Side-chain edits in a nanobody against a helix-hairpin-helix protein

The starting design is a 114-residue nanobody (VHH) modeled against a helix-hairpin-helix domain-containing protein from Usitatibacter palustris, possibly one domain of the full protein.

Target: MDETPKELFMRTLKVEPSIAGELEAAGFTCLDEVAYVPQDELLEVANVPEAQLLELRRMARIYLLSAESGDSSGMPDV

Starting binder: DVQLQESGGGLVQAGGSLRLSCAASGSILSLKVIGWWRQAPGKEREFVARIINNGGTRLADSVKGRFTISIDSAENTLALQMNRLKPEDTAVYYCFAYDGSDYWGQGTQVTVSS

Modelled complex:
């Protein structure tokens, strides 16, 4: 019925089930948390390299700001 | 540089209401994101509500139907109306803004007693 955090992350961040699962297991429930929690909280996610976590944050920020336009610019501006 | 200052926190009984305000030093309407987060002792900071620059709003599932987020453009403030408060809403509430950089306020304590 409702989309789980894992399903949300797979759909929006286009990540593998294993990475989405690690985000969910760490307690992330929505893109806003991936995008904007303090960095030390983001980087505590187990089994995901820090560089990949920062890339996921960048993607989440882009997604949240572009969703209303219907077109994604793909700008890597964080 | 954006400076954020929260106000309106306090002690309230369960079932009660509080209204939080966040004053911003620059135009709130020029921000990409502005919103509210909260942190209970010993827990990670969690999302509560936010508004993006097109006016779109999002609230966390745990507060939907009880909290309302709004901007007062004349006063250049962000507000969080909190109704039907529960003890689990007890936390420090932080104002957050994003314009390409992240900005956090210092927080205001909300305590809900049973």

Numbering runs sequentially along each chain and follows no antibody scheme. The binder uses its framework as well as its loops. Framework W37, R45, F47 and W104 cover the target stretch from C30 to P38, while binder E44 lies near the like charges of target E41 and E44. In the loops, V33, F96 and Y98 rest on target Y36, and K32 on target L65. Binder R50 and R58 form salt bridges with target D32, as does binder D102 with target R61.

All structures and binding effects are computed estimates, and none has been tested experimentally. Each design is made from and compared with the reference, the best design up to that point.

Design 1. Y98→R + D102→G alters CDR3, where Y98 lies against target Y36, R61 and L65, and D102 pairs with target R61. With these edits, the binder likely ranks below the reference, which is kept. No reliable pose emerges. Removing an acid and adding a positive charge beside target R61 is plausibly unfavorable, though the two effects cannot be separated.

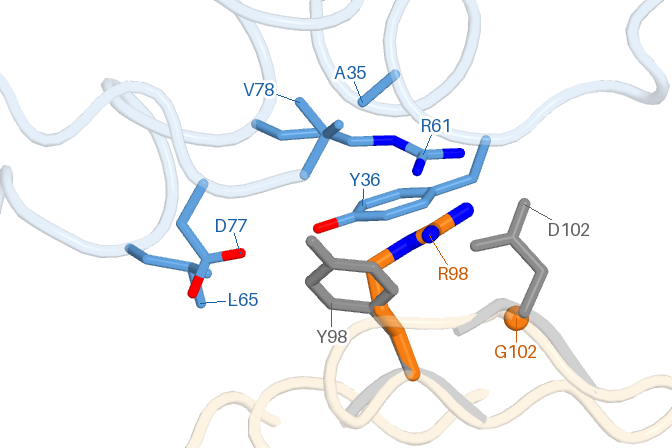
Binder Y98→R + D102→G, laid onto the earlier pose near target Y36, R61 and L65, with old side chains gray, new ones orange and target residues blue. Only one of the repeated predictions is pictured each time, with dashes for its possible hydrogen bonds; the description keeps to bonds found in a majority of the models.

Design 2. Y98→F removes only the hydroxyl from the ring that meets target Y36, R61 and L65. Predicted binding holds, and the reference stays. F98 keeps Y36 and R61 but leaves L65, while binder R50 and I52 pick up target E68. The hydroxyl appears dispensable when the aromatic ring remains.

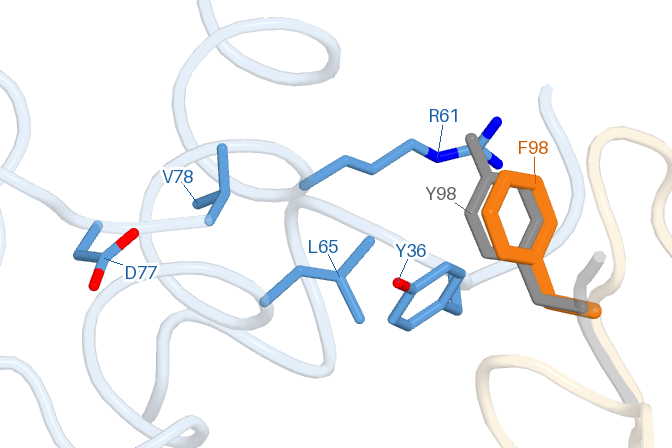
Binder Y98→F with target Y36, R61 and L65.

Design 3. R58→H replaces a CDR2 arginine that forms a salt bridge with target D32. With H58 in place, predicted binding is stronger than for the reference, and the edit is carried forward. The histidine hydrogen-bonds to the same aspartate. Because binder R50 already pairs with that charge, a compact, largely neutral neighbor may fit better than a second long cation.

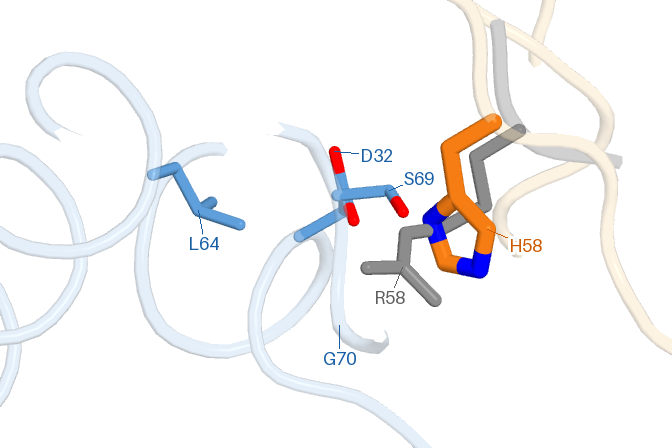
Binder R58→H with target D32, L64 and S69.

Design 4. K32→N + H58→R shortens the CDR1 lysine resting on target L65 and reverses the histidine edit beside target D32. The complex is likely looser than with the reference, so both edits are dropped. N32 only grazes L65, and R58 regains its salt bridge. Design 3 suggests that the reversal is costly, leaving the share due to N32 unknown.

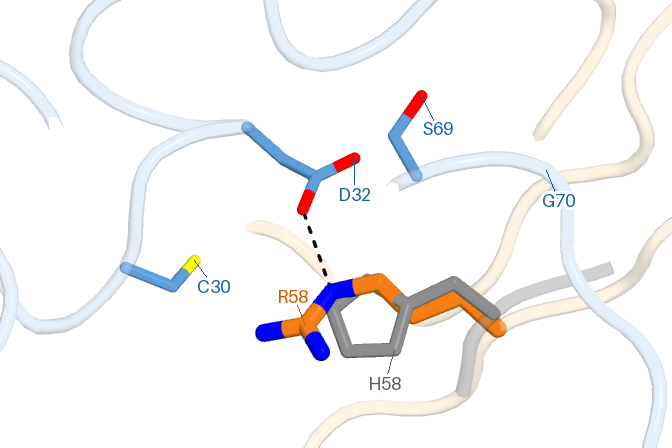
Binder H58→R with target C30, D32 and S69.

Design 5. G56→R adds a long, charged side chain at a CDR2 glycine that just brushes target E68. The binder likely ranks alongside the reference, which is retained. R56 lies against E68 and hydrogen-bonds to the backbone of target A67, but the pose shifts and binder H58 loses its bond to target D32. Gains and losses may cancel.

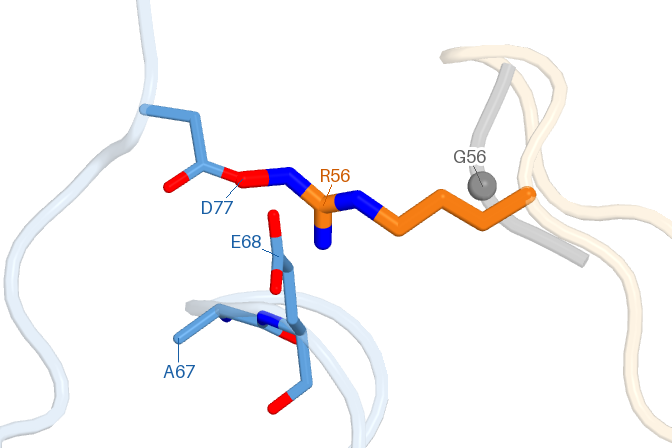
Binder G56→R with target A67 and E68.

Design 6. I52→N puts an amide in place of the CDR2 isoleucine that contacts target L65. Predicted binding improves, and this design becomes the reference. N52 hydrogen-bonds to the backbone of target L64. With backbone groups within reach, this part of the target helix may suit a side chain with a polar group better than a pure hydrocarbon.

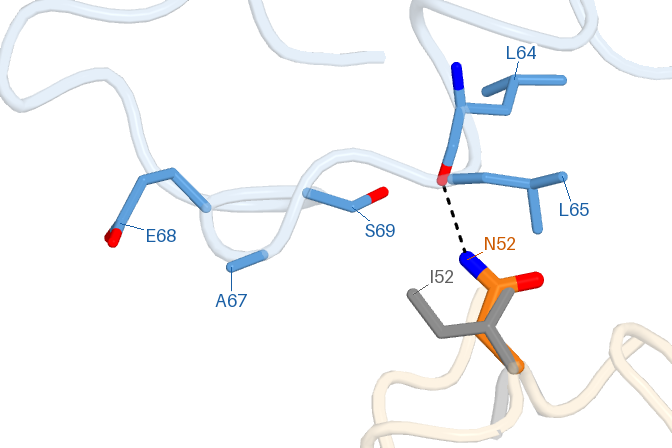
Binder I52→N with target L64, L65 and E68.

Design 7. G56→R is made again, now alongside N52, where the glycine has no stable contact with the target. Binding is predicted to be weaker than for the reference, and the edit is discarded. R56 finds no lasting partner either. Binder N54 gains a hydrogen bond to the backbone of target E68, but V33 leaves target Y36 and H58 releases target D32. Here the arginine seems to disturb the interface without the compensating contacts it made in design 5.

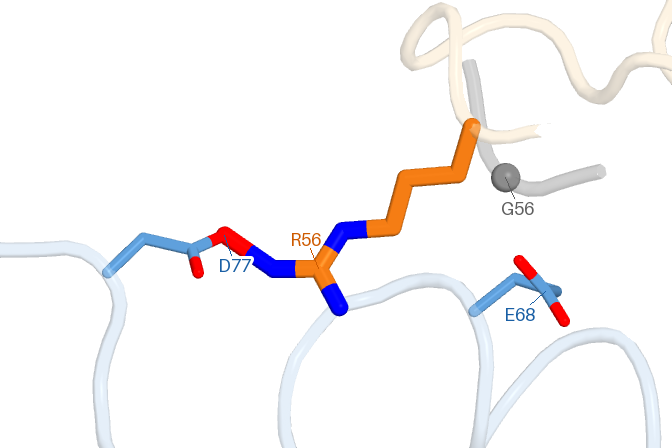
Binder G56→R with target E68 and D77.

Design 8. K32→V + G56→R combines a short, branched replacement for the lysine on target L65 with arginine at the uncontacted glycine. The complex is likely looser than with the reference, which stands. V32 scarcely reaches L65, and R56 remains unpaired. The changes of design 7 recur, and binder Y98 also loses target R61. Valine evidently does not offset the arginine's predicted cost.

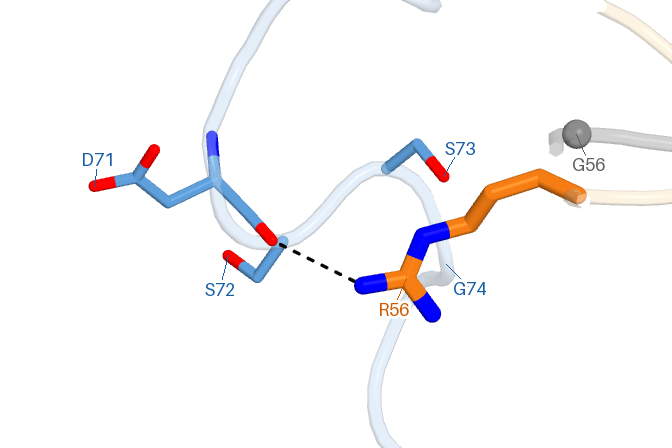
Binder G56→R with target D71, S72, S73 and G74.

Design 9. R50→Y + D102→N changes the CDR2 arginine paired with target D32 and the CDR3 aspartate paired with target R61. The binder likely ranks far below the reference, and neither edit is kept. The model gives no dependable pose. Both replacements can hydrogen-bond but are uncharged, suggesting that charge matters in at least one of these pairings.

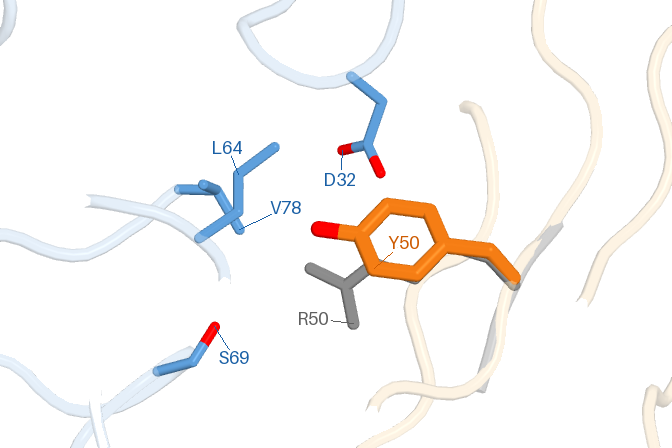
Binder R50→Y, laid onto the earlier pose near target D32 and L64.

Design 10. K32→V alone replaces the lysine that lies on target L65. Predicted binding worsens, so the lysine stays. V32 makes only glancing contact with L65, and the binder loses V33 on target Y36, H58 on target D32 and Y98 on target R61. Valine, like asparagine, may be too short to stand in for lysine's long aliphatic stem, with effects that spread to other loops.

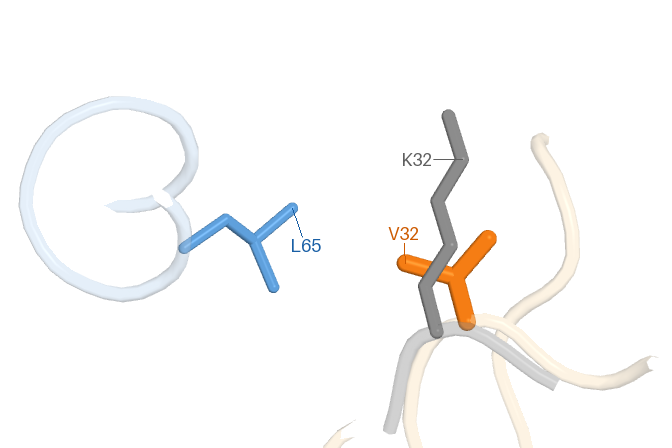
Binder K32→V with target L65.

Design 11. F96→N exchanges the CDR3 ring that sits against target Y36 for a small amide. Predicted binding is much weaker than for the reference, and F96 is retained. No pose can be assigned with confidence. This single edit suggests that Y36 needs a large nonpolar partner here, although F96 may also support the binder's own loop structure.

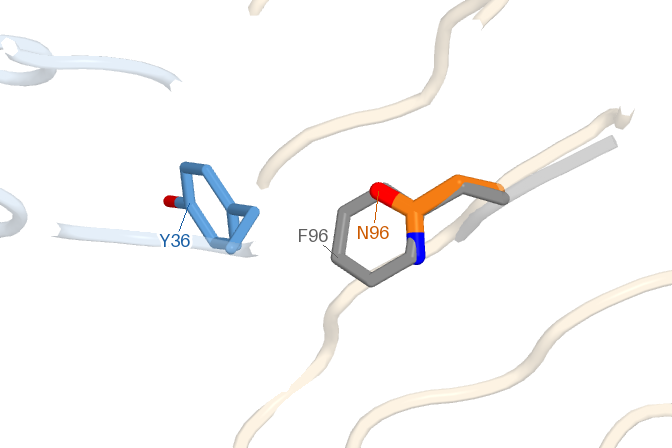
Binder F96→N with target Y36.

Design 12. N52→A + D102→F removes the amide bonded to the backbone of target L64 and the acid paired with target R61. The complex is likely far looser than with the reference, which is unchanged. Its arrangement is too uncertain to yield contacts. Neither new side chain can reproduce the polar interaction it replaces, and either loss could be responsible.

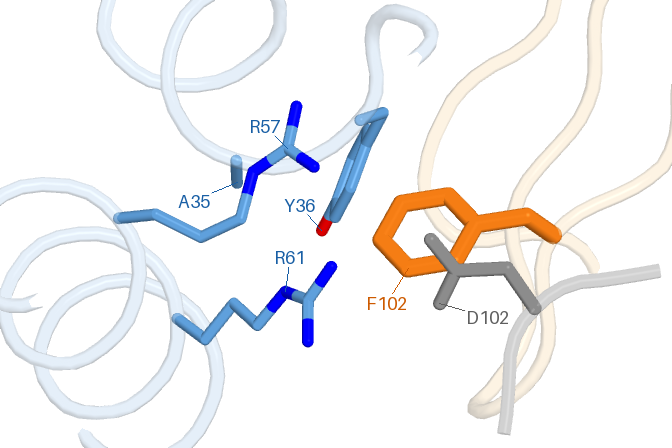
Binder D102→F with target Y36, R57 and R61.

Design 13. V33→Y + N52→Y enlarges the CDR1 valine on target Y36 and the CDR2 asparagine bonded to the backbone of target L64. The binder likely ranks above the reference and replaces it. Y33 lies against both target Y36 and D32 and hydrogen-bonds to D32, while Y52 keeps the L64 bond and adds contact with target E68. Tyrosine's pairing of a broad ring with a hydroxyl plausibly suits this mixed surface. The predicted gain comes even though binder H58 loses target D32, Y98 loses target R61, and E46 approaches the like charge of target E33.

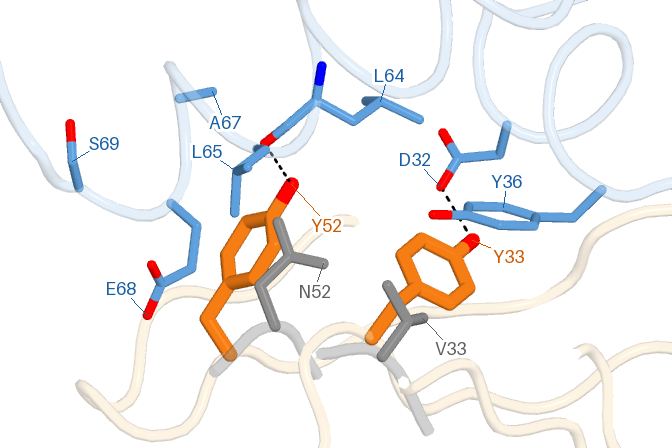
Binder V33→Y + N52→Y with target D32, Y36, L64 and E68.

Design 14. Y33→L + R50→N alters two residues that engage target D32: the tyrosine that also covers target Y36, and the arginine of the salt bridge. Predicted binding worsens sharply, and the reference is kept. L33 retains only Y36, and N50 offers D32 a neutral hydrogen bond. The pose shifts, with binder Y52 trading its L64 backbone bond for one to D32 and K32 settling on target L65. These contacts apparently cannot replace the combined hydroxyl and positive charge.

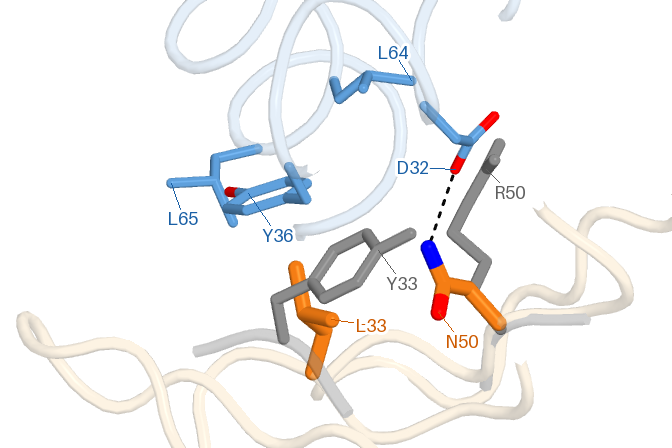
Binder Y33→L + R50→N with target D32, Y36, L64 and L65.

Design 15. Y52→N restores asparagine in place of the tyrosine that touches target E68 and bonds to the backbone of target L64. Predicted binding is about the same as for the reference, so Y52 stays. N52 contacts E68 without the backbone bond, which thus seems optional once Y33 is present. Since this design differs from design 6 only by V33→Y, that edit probably supplies most of the gain in design 13.

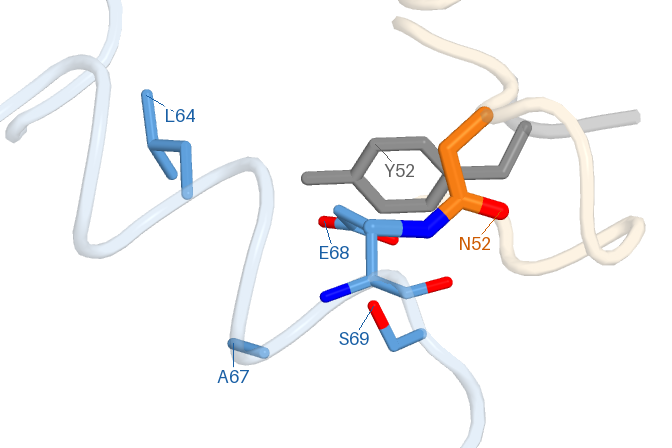
Binder Y52→N with target L64, A67 and E68.

Design 16. R50→Q + D102→T substitutes neutral polar residues at the salt bridges to target D32 and R61. The complex is likely much looser than with the reference, and the edits are set aside. No trustworthy pose results. As in design 9, polarity without charge appears insufficient, even with Y33 available, but the individual roles remain unresolved.

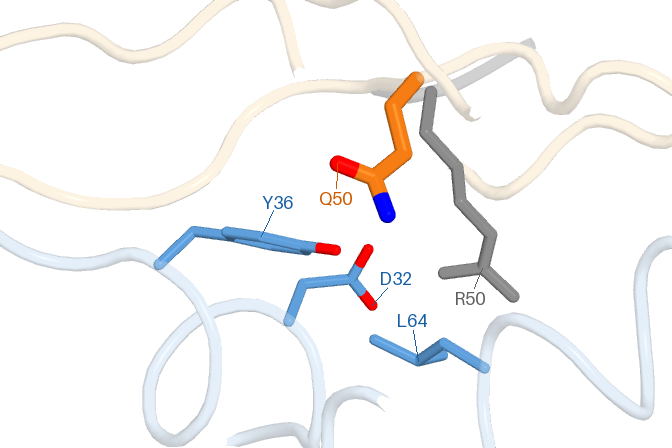
Binder R50→Q, laid onto the earlier pose near target D32, Y36 and L64.

Design 17. Y33→Q + Y52→W replaces the tyrosine spanning target D32 and Y36 and the one meeting target L64 and E68. The binder likely ranks far below the reference, which is retained. Q33 contacts and hydrogen-bonds to Y36 but misses D32. W52 keeps E68 without the L64 bond, and binder K32 regains target L65. Design 15 tolerates losing that bond, which points toward position 33, although tryptophan's bulk may also contribute.

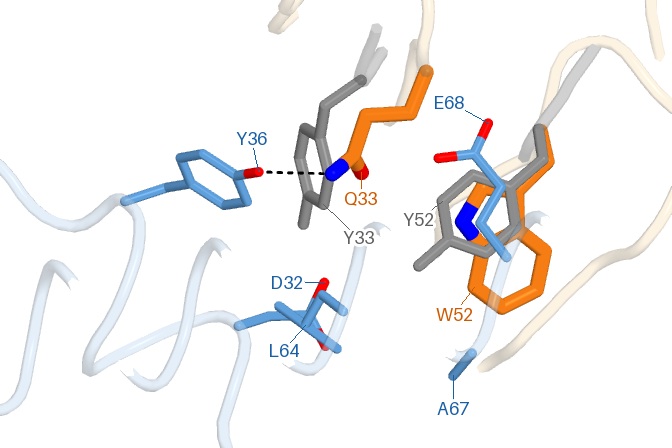
Binder Y33→Q + Y52→W with target D32, Y36, L64 and E68.

Design 13 is the best overall, carrying V33→Y + I52→Y + R58→H relative to the start. It is predicted to bind far better than the starting design, with moderate confidence in the modeled interface.

Final binder: DVQLQESGGGLVQAGGSLRLSCAASGSILSLKYIGWWRQAPGKEREFVARIYNNGGTHLADSVKGRFTISIDSAENTLALQMNRLKPEDTAVYYCFAYDGSDYWGQGTQVTVSS

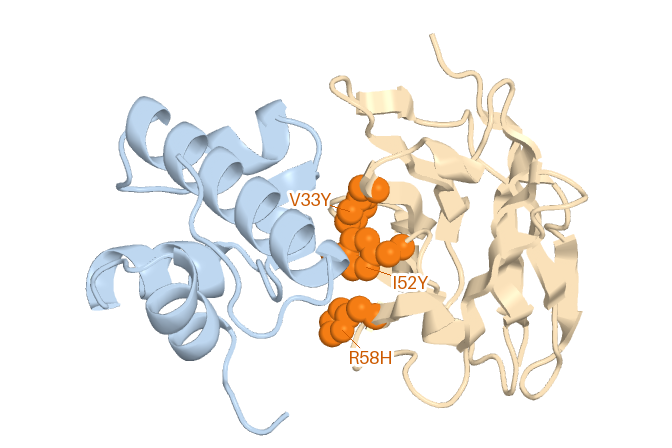
The final complex, with the target pale blue, the binder pale orange and side chains that differ from the start as orange spheres.

The predictions favor a binder that covers target Y36 with aromatic rings and satisfies target D32 beside it. Tyrosine at binder position 33 does both, supported on Y36 by F96 and by tyrosine or phenylalanine at 98. They also favor opposite charges, binder R50 facing target D32 and binder D102 facing target R61, although neither was edited alone. Binder position 52 accepts asparagine or tyrosine near target L64 and E68, and histidine is preferred to arginine at 58, though its bond to D32 does not persist. Framework W37, R45 and F47 cover the target stretch from C30 to P38 but were never varied.

The edits to avoid on this evidence are a small polar residue at binder position 96, neutral replacements of R50 and D102 together, valine for K32, and arginine at 56, which at best leaves predicted binding unchanged.